# A nanobody against a fluke cyclic nucleotide-binding domain-containing protein

The nanobody covered a patch formed by two helical stretches and the loop between them. The loop presented a lysine, a proline and a tryptophan, while the helices mixed aliphatic side chains with acidic ones. This surface belonged to a cyclic nucleotide-binding domain-containing protein from Echinostomatoidea, and the sequence used may be just one domain of it.

Target: MNGAVLKEYDYEPENNDNNTLYKAGKPSFTATLILQGHILVELSAEQLQFEAGAFMFFGETIFASINNLLPKLPLNWNITELLEIVGDAISFVPDYTVTLQSTVQCLEITGEHYLVARYLTECIMREPSPDTNAWLGQSNYFLEAWEARHNTNIGTAVKTNHFQRELVDPTVHDDP

Starting nanobody: EVQLVESGGGLVQAGGSLRLSCVASGITIGNLIMAWYRQPPGNERDWVATISRRAALYADSVKGRFTVSRDNAKNTLYLQMNSLEPEDTATYYCWDLLNSIWGQGTLVTVSS

Predicted starting complex, target first:
């Protein structure tokens, strides 16, 4: 029931568009923690670039935006209503470009996924209303919809010894 | 300075209608997430409605009776309130969600 999704991206030297994790100026809804592999980071405004790897973290500003938003929301919206109202307001526009230099393994979380996980946490942590079944029903609906959308969890990586499981199994790389 | 100013409140008979306005200055509201709240006498503020660029949501107690809208040319948020009931008596506030800015409120009294 974790929000982060373990991903592996193959380096494709003949298709540079598939090697781009972030493009400066292009809105993104995803935060990414690099676990293994090599990337190139370009800071166009500073005219700098550098290679980096494990434990680089990108897109974290989404979390700050969502954390600032949550206390201001009514906690009686269902997840569909939540996403209809605020789903686009939590994107960010990176001022950096990140491209693969090798096969990369990472953890990804979308702003939508983080928002919904935090919203459910707030709903669970407040004092239960007299209609606890409706409140739990909203939580169950979200978890089911989230799992259907994202189709992966961290439990698989843990069972096979962290980040070495499935590096050679193409089915783990299925559509992101 | 950013300000939100509500108007349009007053005394109305049950079953009647009112249209509240919230005029913004110092900010442009067209893409903001804006909301209406109300505070019944002696009670806490309750959420009424929220509008974003793409959608509007309503509290169950007002669905079908109230409509939130905005006019970007006038930089104004509206709340159309129909089929008013005495339980709708409250001071109504508009709110800019992301900047956490409240208006001063406008009183609506619904008499039986």
């Amino acid at each position: 029931m974790n929000g982060a999704v373990l991903k592996e991206y193959d380096y494709e030297p003949e298709n540079n568009d598939n090697n781009t994790l972030y493009k400066a100026g292009k809105p993104s809804f995803t935060a990414t923690l690099i676990l293994q592999g090599h990337i190139l980071v370009e800071l166009s405004a500073e005219q700098l670039q550098f290679e980096a790897g494990a434990f680089m973290f990108f897109g974290e500003t989404i979390f700050a935006s969502i954390n600032n938003l949550l206390p201001k929301l009514p906690l009686n919206w269902n997840i569909t209503e939540l996403l209809e109202i605020v789903g686009d307001a939590i994107s960010f526009v990176p001022d950096y470009t990140v491209t693969l230099q090798s096969t990369v393994q990472c953890l990804e979380i979308t702003g939508e996924h983080y928002l919904v996980a935090r919203y459910l946490t707030e709903c669970i942590m407040r004092e239960p209303s007299p209609d606890t079944n409706a409140w739990l029903g909203q939580s169950n609906y979200f978890l089911e919809a989230w799992e259907a959308r994202h189709n992966t969890n961290i439990g698989t990586a843990v069972k096979t010894n962290h980040f070495q499981r499935e590096l050679v199994d193409p089915t783990v790389h299925d559509d992101p | 300075e950013v300000q939100l100013v509500e108007s349009g409140g007053g005394l109305v008979q049950a079953g009647g209608s009112l249209r509240l306005s919230c005029v913004a200055s110092g900010i442009t509201i067209g893409n903001l997430i804006m909301a209406w709240y109300r505070q019944p006498p002696g009670n806490e503020r309750d959420w009424v409605a929220t509008i974003s660029r793409r959608a509007a949501l309503y509290a169950d107690s007002v669905k079908g009776r109230f409509t939130v809208s905005r006019d970007n040319a006038k930089n104004t948020l509206y709340l159309q309130m129909n089929s008013l009931e005495p339980e709708d008596t409250a001071t109504y506030y508009c709110w800019d969600l992301l900047n956490s800015i409240w208006g001063q409120g406008t009183l609506v009294t619904v008499s039986s």

Residues are numbered sequentially along each chain, without an antibody numbering scheme. All structures and effects described here were computed, and none was confirmed by experiment.

In the starting model, the binder's CDR2 lay against target Trp77 and the helix from Glu81 to Asp88. CDR1 touched target Val86, framework Trp47 rested on target Pro74 and Trp77, and CDR3 gathered around target Lys72. Each mutant was compared with the parent sequence, meaning the best design up to that point.

## S52N/L57Y/L97W

Three binder residues were enlarged together. Ser52 had packed on target Ile85 and hydrogen-bonded to its backbone, and Leu57 had touched Trp77, Glu81 and Ile85. Leu97 had lain against Leu69, Lys72 and Leu73, with a backbone hydrogen bond to Lys72.

The mutant was predicted to bind worse and was set aside. It could not be placed reliably on the target. The added bulk may have crowded the interface, but no single edit could be blamed.

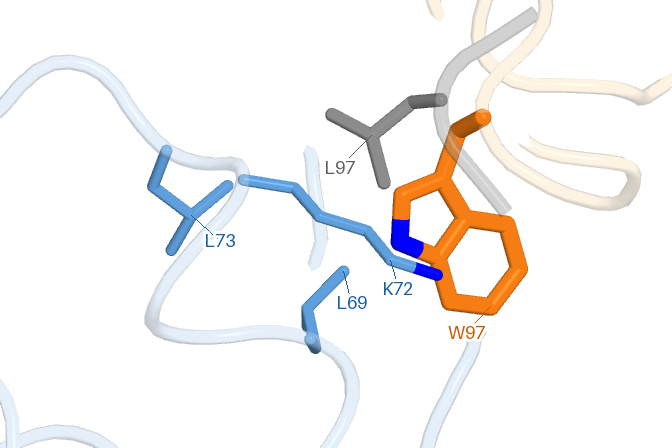
L97W is overlaid on the earlier pose beside target Leu69, Lys72 and Leu73, with the old side chain gray, the new one orange and target residues blue. Only one of the repeated predictions is pictured each time, with dashes for its possible hydrogen bonds; the discussion ignores those that don't recur across predictions.

## T50S

This edit removed a methyl group from binder Thr50, a CDR2 residue that had packed against target Trp77 and Ile85.

The change was expected to hurt, so threonine stayed. The model gave no dependable binding position, though a smaller side chain would plausibly fill less of the space beside these hydrophobic residues.

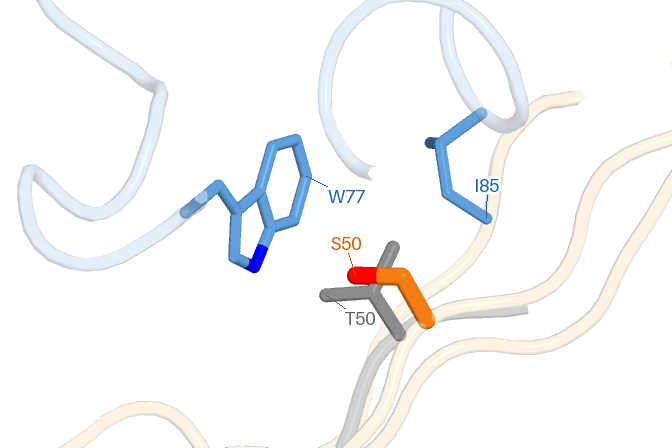
T50S is shown with target Trp77 and Ile85.

## S100D

Binder Ser100, in CDR3, had formed a hydrogen bond to target Lys72. The edit replaced its hydroxyl with a carboxylate.

Predicted to bind better, this mutant became the parent sequence. Asp100 packed against Lys72, and the hydrogen bond was gone. A negative charge near the lysine may have been favorable, although no salt bridge appeared in the model.

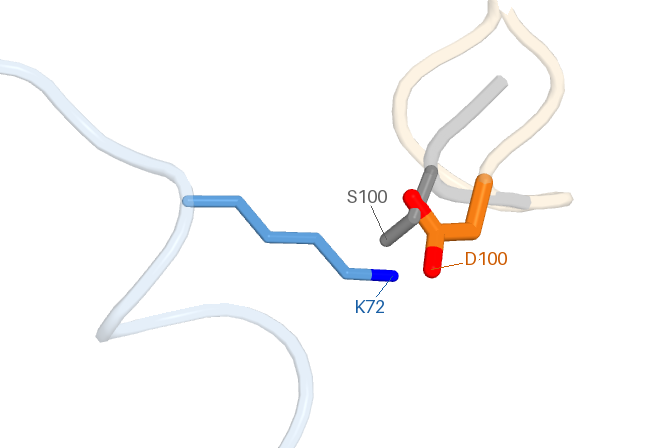
S100D is shown next to target Lys72.

## S52I

In the new parent sequence, binder Ser52 packed on target Ile85 and hydrogen-bonded to the backbone of Glu84. It was exchanged for isoleucine.

The edit was expected to hurt badly and was dropped. No trustworthy pose emerged. Isoleucine has no hydroxyl to offer the target backbone, and its branched side chain may have been too large so close to the helix.

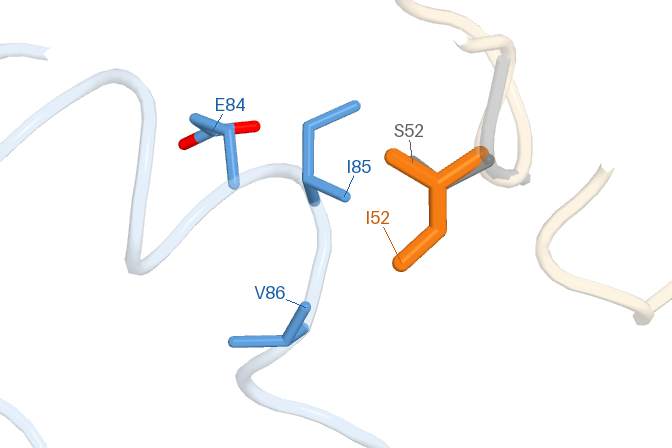
S52I is overlaid on the earlier pose near target Glu84, Ile85 and Val86.

## L97I

Binder Leu97, which now packed on target Leu69 and Lys72 and kept its backbone hydrogen bond to Lys72, was changed to its isomer.

Predicted binding was about the same, and the parent sequence was retained. Ile97 preserved both interactions with Lys72 but lost Leu69. Elsewhere, binder Ile33 and Leu98 picked up Leu69, and Arg54 reached target Gly87. These gains may have offset the loss.

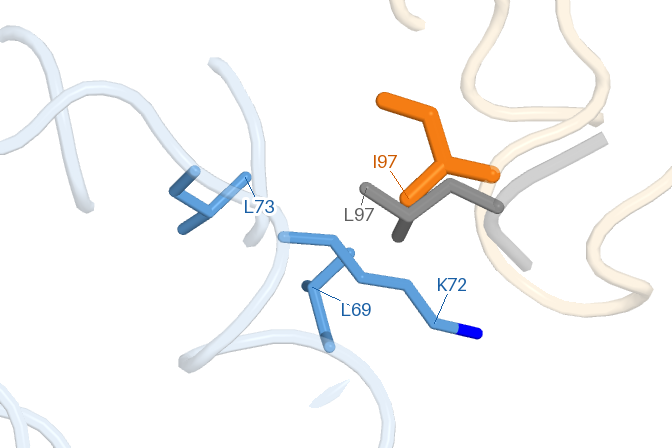
L97I is shown with target Leu69, Lys72 and Leu73.

## A55P

Binder Ala55, in CDR2, had only grazed target Glu84 and Ile85. Proline was put in its place.

This mutant was predicted to bind far worse and was discarded. Its position on the target was uncertain, and such light contacts hardly explained the result. Proline restricts the backbone and removes an amide hydrogen, so it may have distorted the loop carrying binder Ser52 and Arg54.

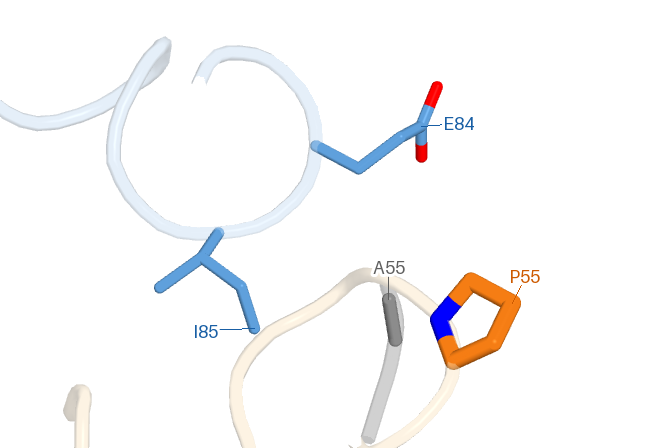
A55P is overlaid on the earlier pose beside target Glu84 and Ile85.

## I33Y/S52R/A55P

Binder Ile33, in CDR1, had packed on target Ile85 and Val86. It was edited along with Ser52, which bonded to the Glu84 backbone and touched Ile85, and Ala55, which brushed the same pair.

The combination was expected to hurt severely and went no further. No reliable complex was modelled. Because A55P alone had brought a large predicted loss, little could be learned about the tyrosine or arginine.

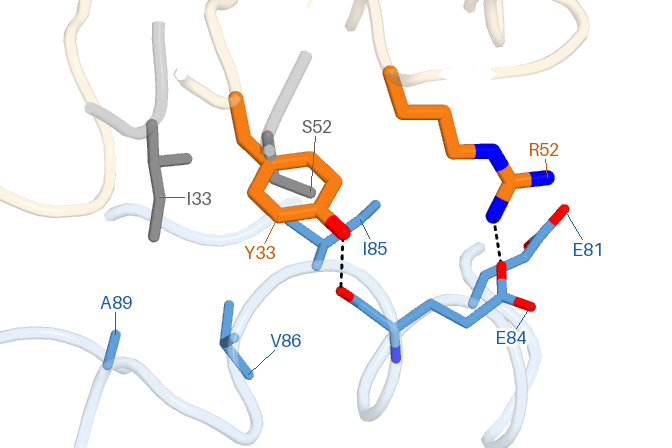
I33Y and S52R are shown with target Glu81, Glu84, Ile85, Val86 and Ala89.

## I33W/A55K/L57R

This mutant put tryptophan at binder Ile33, which had rested on target Ile85 and Val86. It also placed positive charges at Ala55, lightly touching Glu84 and Ile85, and at Leu57, packed on Trp77, Glu81 and Ile85.

Much worse binding was predicted, leaving the parent sequence unchanged. The mutant had no convincing pose. Any attraction to the target's glutamates may have been outweighed by crowding or lost hydrophobic packing, but the edits could not be separated.

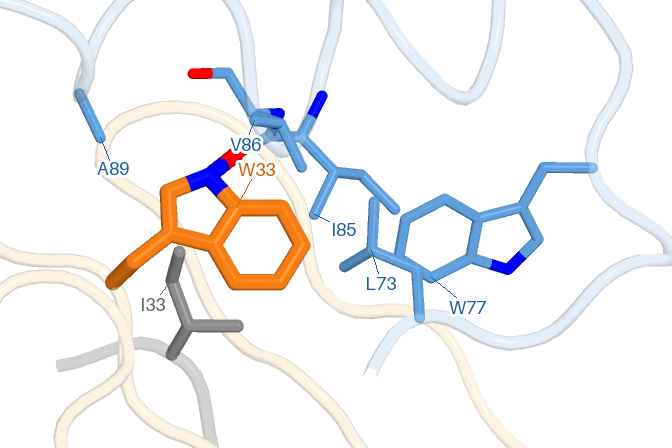
I33W is shown among target Leu73, Trp77, Ile85, Val86 and Ala89.

## T50S with Asp100 present

Serine was tried again at binder Thr50, which still packed on target Trp77 and Ile85 in the parent sequence carrying S100D.

The mutant was predicted to bind worse and was not kept. This time a pose was available, and Ser50 touched the same target residues. Touching them was apparently not enough, perhaps because the packing was looser without the methyl group.

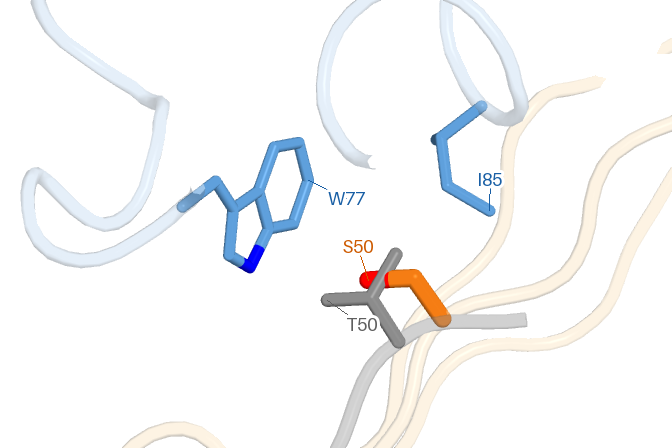
T50S is shown beside target Trp77 and Ile85.

## I33E/I51R/D100Q

Charges were introduced at binder Ile33, packed on target Ile85 and Val86, and at Ile51, which scarcely reached Ile85. Meanwhile Asp100, against target Lys72, became a neutral glutamine.

Together the edits were expected to hurt greatly, and none was carried forward. The binding position was unresolved. A carboxylate facing aliphatic residues, a disturbed CDR2 base and the loss of charge near Lys72 were all possible causes.

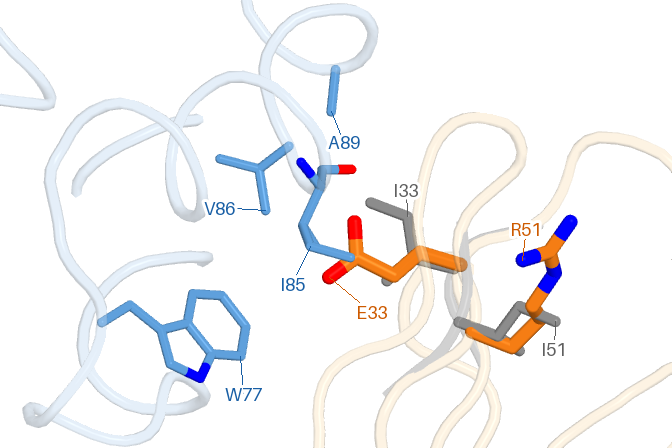
I33E and I51R are overlaid on the earlier pose with target Trp77, Ile85, Val86 and Ala89.

## R54I

Binder Arg54, in CDR2, formed a salt bridge with target Glu84 in the parent sequence. The edit substituted isoleucine.

The prediction was for worse binding, so arginine remained. Ile54 made only glancing contact with Glu84 and Asp88. A short hydrocarbon side chain probably could not replace a charge pair on this acidic side of the helix.

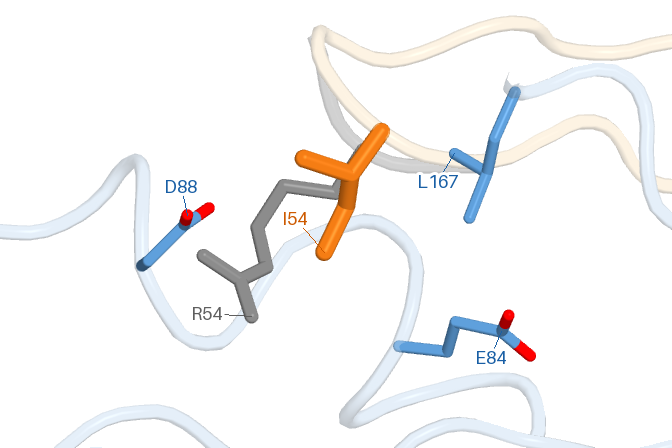
R54I is shown with target Glu84, Asp88 and Leu167, with the old binder overlaid on the new pose.

## R54V

The same binder arginine, salt-bridged to target Glu84, was next replaced with the smaller valine.

This edit was also expected to hurt and was rejected. Val54 did pack against Glu84, but it could not pair with the carboxylate. Both results suggested that charge mattered more here than nonpolar contact.

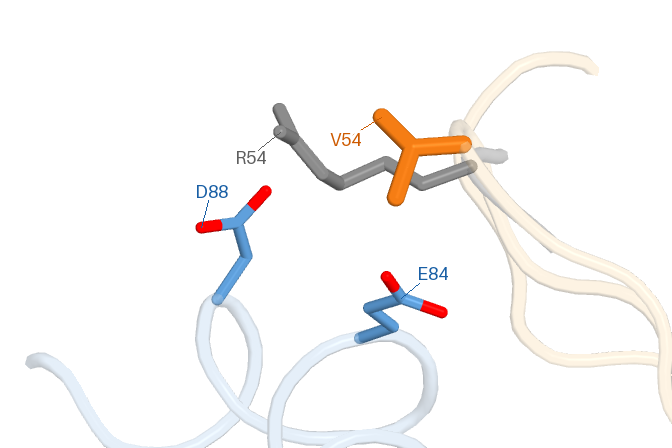
R54V is shown near target Glu84 and Asp88.

## L97F

An aromatic ring was introduced at binder Leu97, which had packed on target Leu69 and Lys72 and made a backbone hydrogen bond to Lys72.

The mutant was predicted to bind worse than the parent sequence, which stayed in place. Phe97 kept the hydrogen bond and touched Leu69 and Leu73, but no longer packed on Lys72. Since isoleucine had kept that packing at no evident cost, contact with the lysine may have mattered more than contact with the leucines.

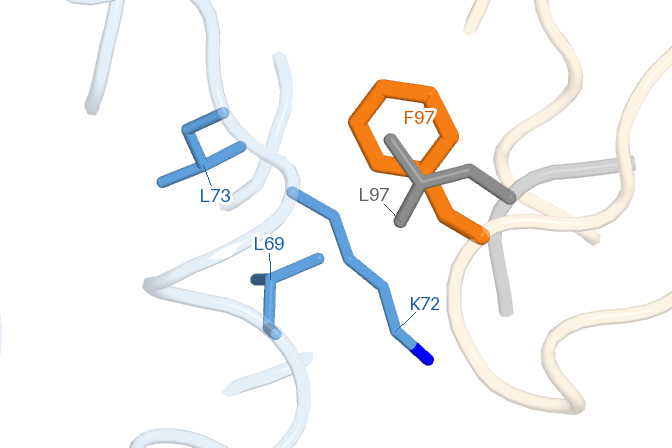
L97F is shown with target Leu69, Lys72 and Leu73.

## T50Y

Binder Thr50, against target Trp77 and Ile85, was enlarged to tyrosine.

The edit was expected to help, and it joined S100D in the parent sequence. Tyr50 kept the old packing, extended it to target Pro74 and hydrogen-bonded to the backbone of Lys72. The ring probably filled space that threonine and serine had left open, while its hydroxyl reached a polar partner.

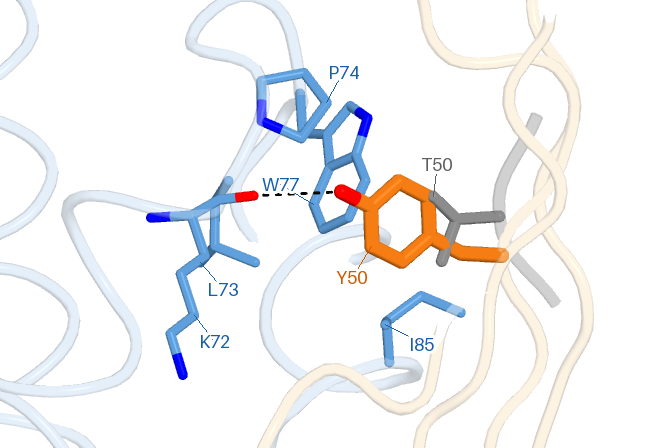
T50Y is shown among target Lys72, Leu73, Pro74, Trp77 and Ile85.

## R53N/L97I/L98D

Binder Arg53, in CDR2, had formed a salt bridge with target Asp88. In CDR3, Leu97 had packed on Leu69 and Lys72, and both Leu97 and Leu98 had made backbone hydrogen bonds to Lys72.

This mutant was predicted to bind better and became the parent sequence. Asn53 made only slight contact with Asp88. Ile97 kept its packing and hydrogen bond to Lys72, while the backbone of Asp98 bonded to target Asn68 instead. Binder Ile33 gained contact with Leu69, and Arg54 packed on Glu84.

L97I alone had made little difference in an earlier parent sequence, but no edit could be credited individually. Extra negative charge near Lys72 may have helped, and the salt bridge from Arg53 appeared dispensable in this combination.

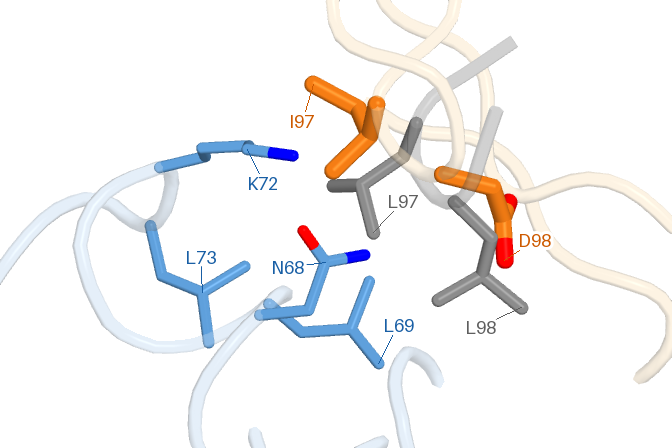
L97I and L98D are shown with target Asn68, Leu69, Lys72 and Leu73.

## What the predictions favored

The best design carried T50Y/R53N/L97I/L98D/S100D. It was predicted to bind far better than the starting nanobody, with moderate confidence in the modelled interface.

Final nanobody: EVQLVESGGGLVQAGGSLRLSCVASGITIGNLIMAWYRQPPGNERDWVAYISNRAALYADSVKGRFTVSRDNAKNTLYLQMNSLEPEDTATYYCWDIDNDIWGQGTLVTVSS

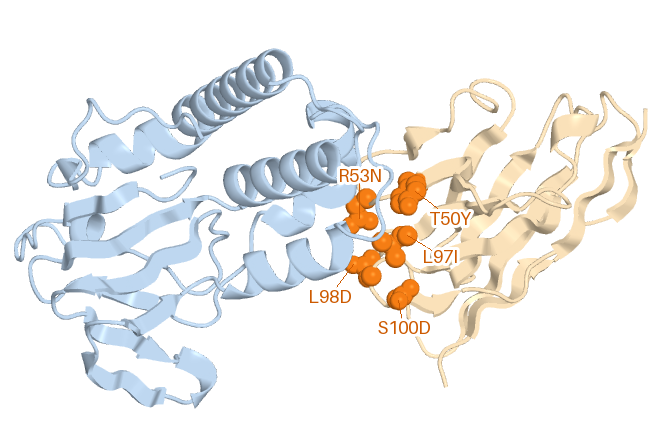
The whole final complex is shown with the target pale blue, the binder pale orange and the side chains that differ from the start as orange spheres.

On the target's hydrophobic patch of Pro74, Trp77 and Ile85, the predictions favored a large side chain with a polar tip, supplied by tyrosine at binder position 50. Binder Ile33, Trp47 and Leu57 completed the nonpolar cover, although none was edited alone.

Along the acidic helix, they favored a small hydrogen-bonding serine at binder position 52 and arginine at 54, which paired with target Asp88 in the final model and Glu84 in an earlier one. Around target Lys72, where binder Trp95 also packed, they favored leucine or isoleucine at 97 and aspartate at 100. Asn53 and Asp98 were supported only as part of a combination.

The edits to avoid, according to the predictions, were serine at binder position 50, isoleucine at 52, aliphatic replacements at 54, proline at 55 and phenylalanine at 97.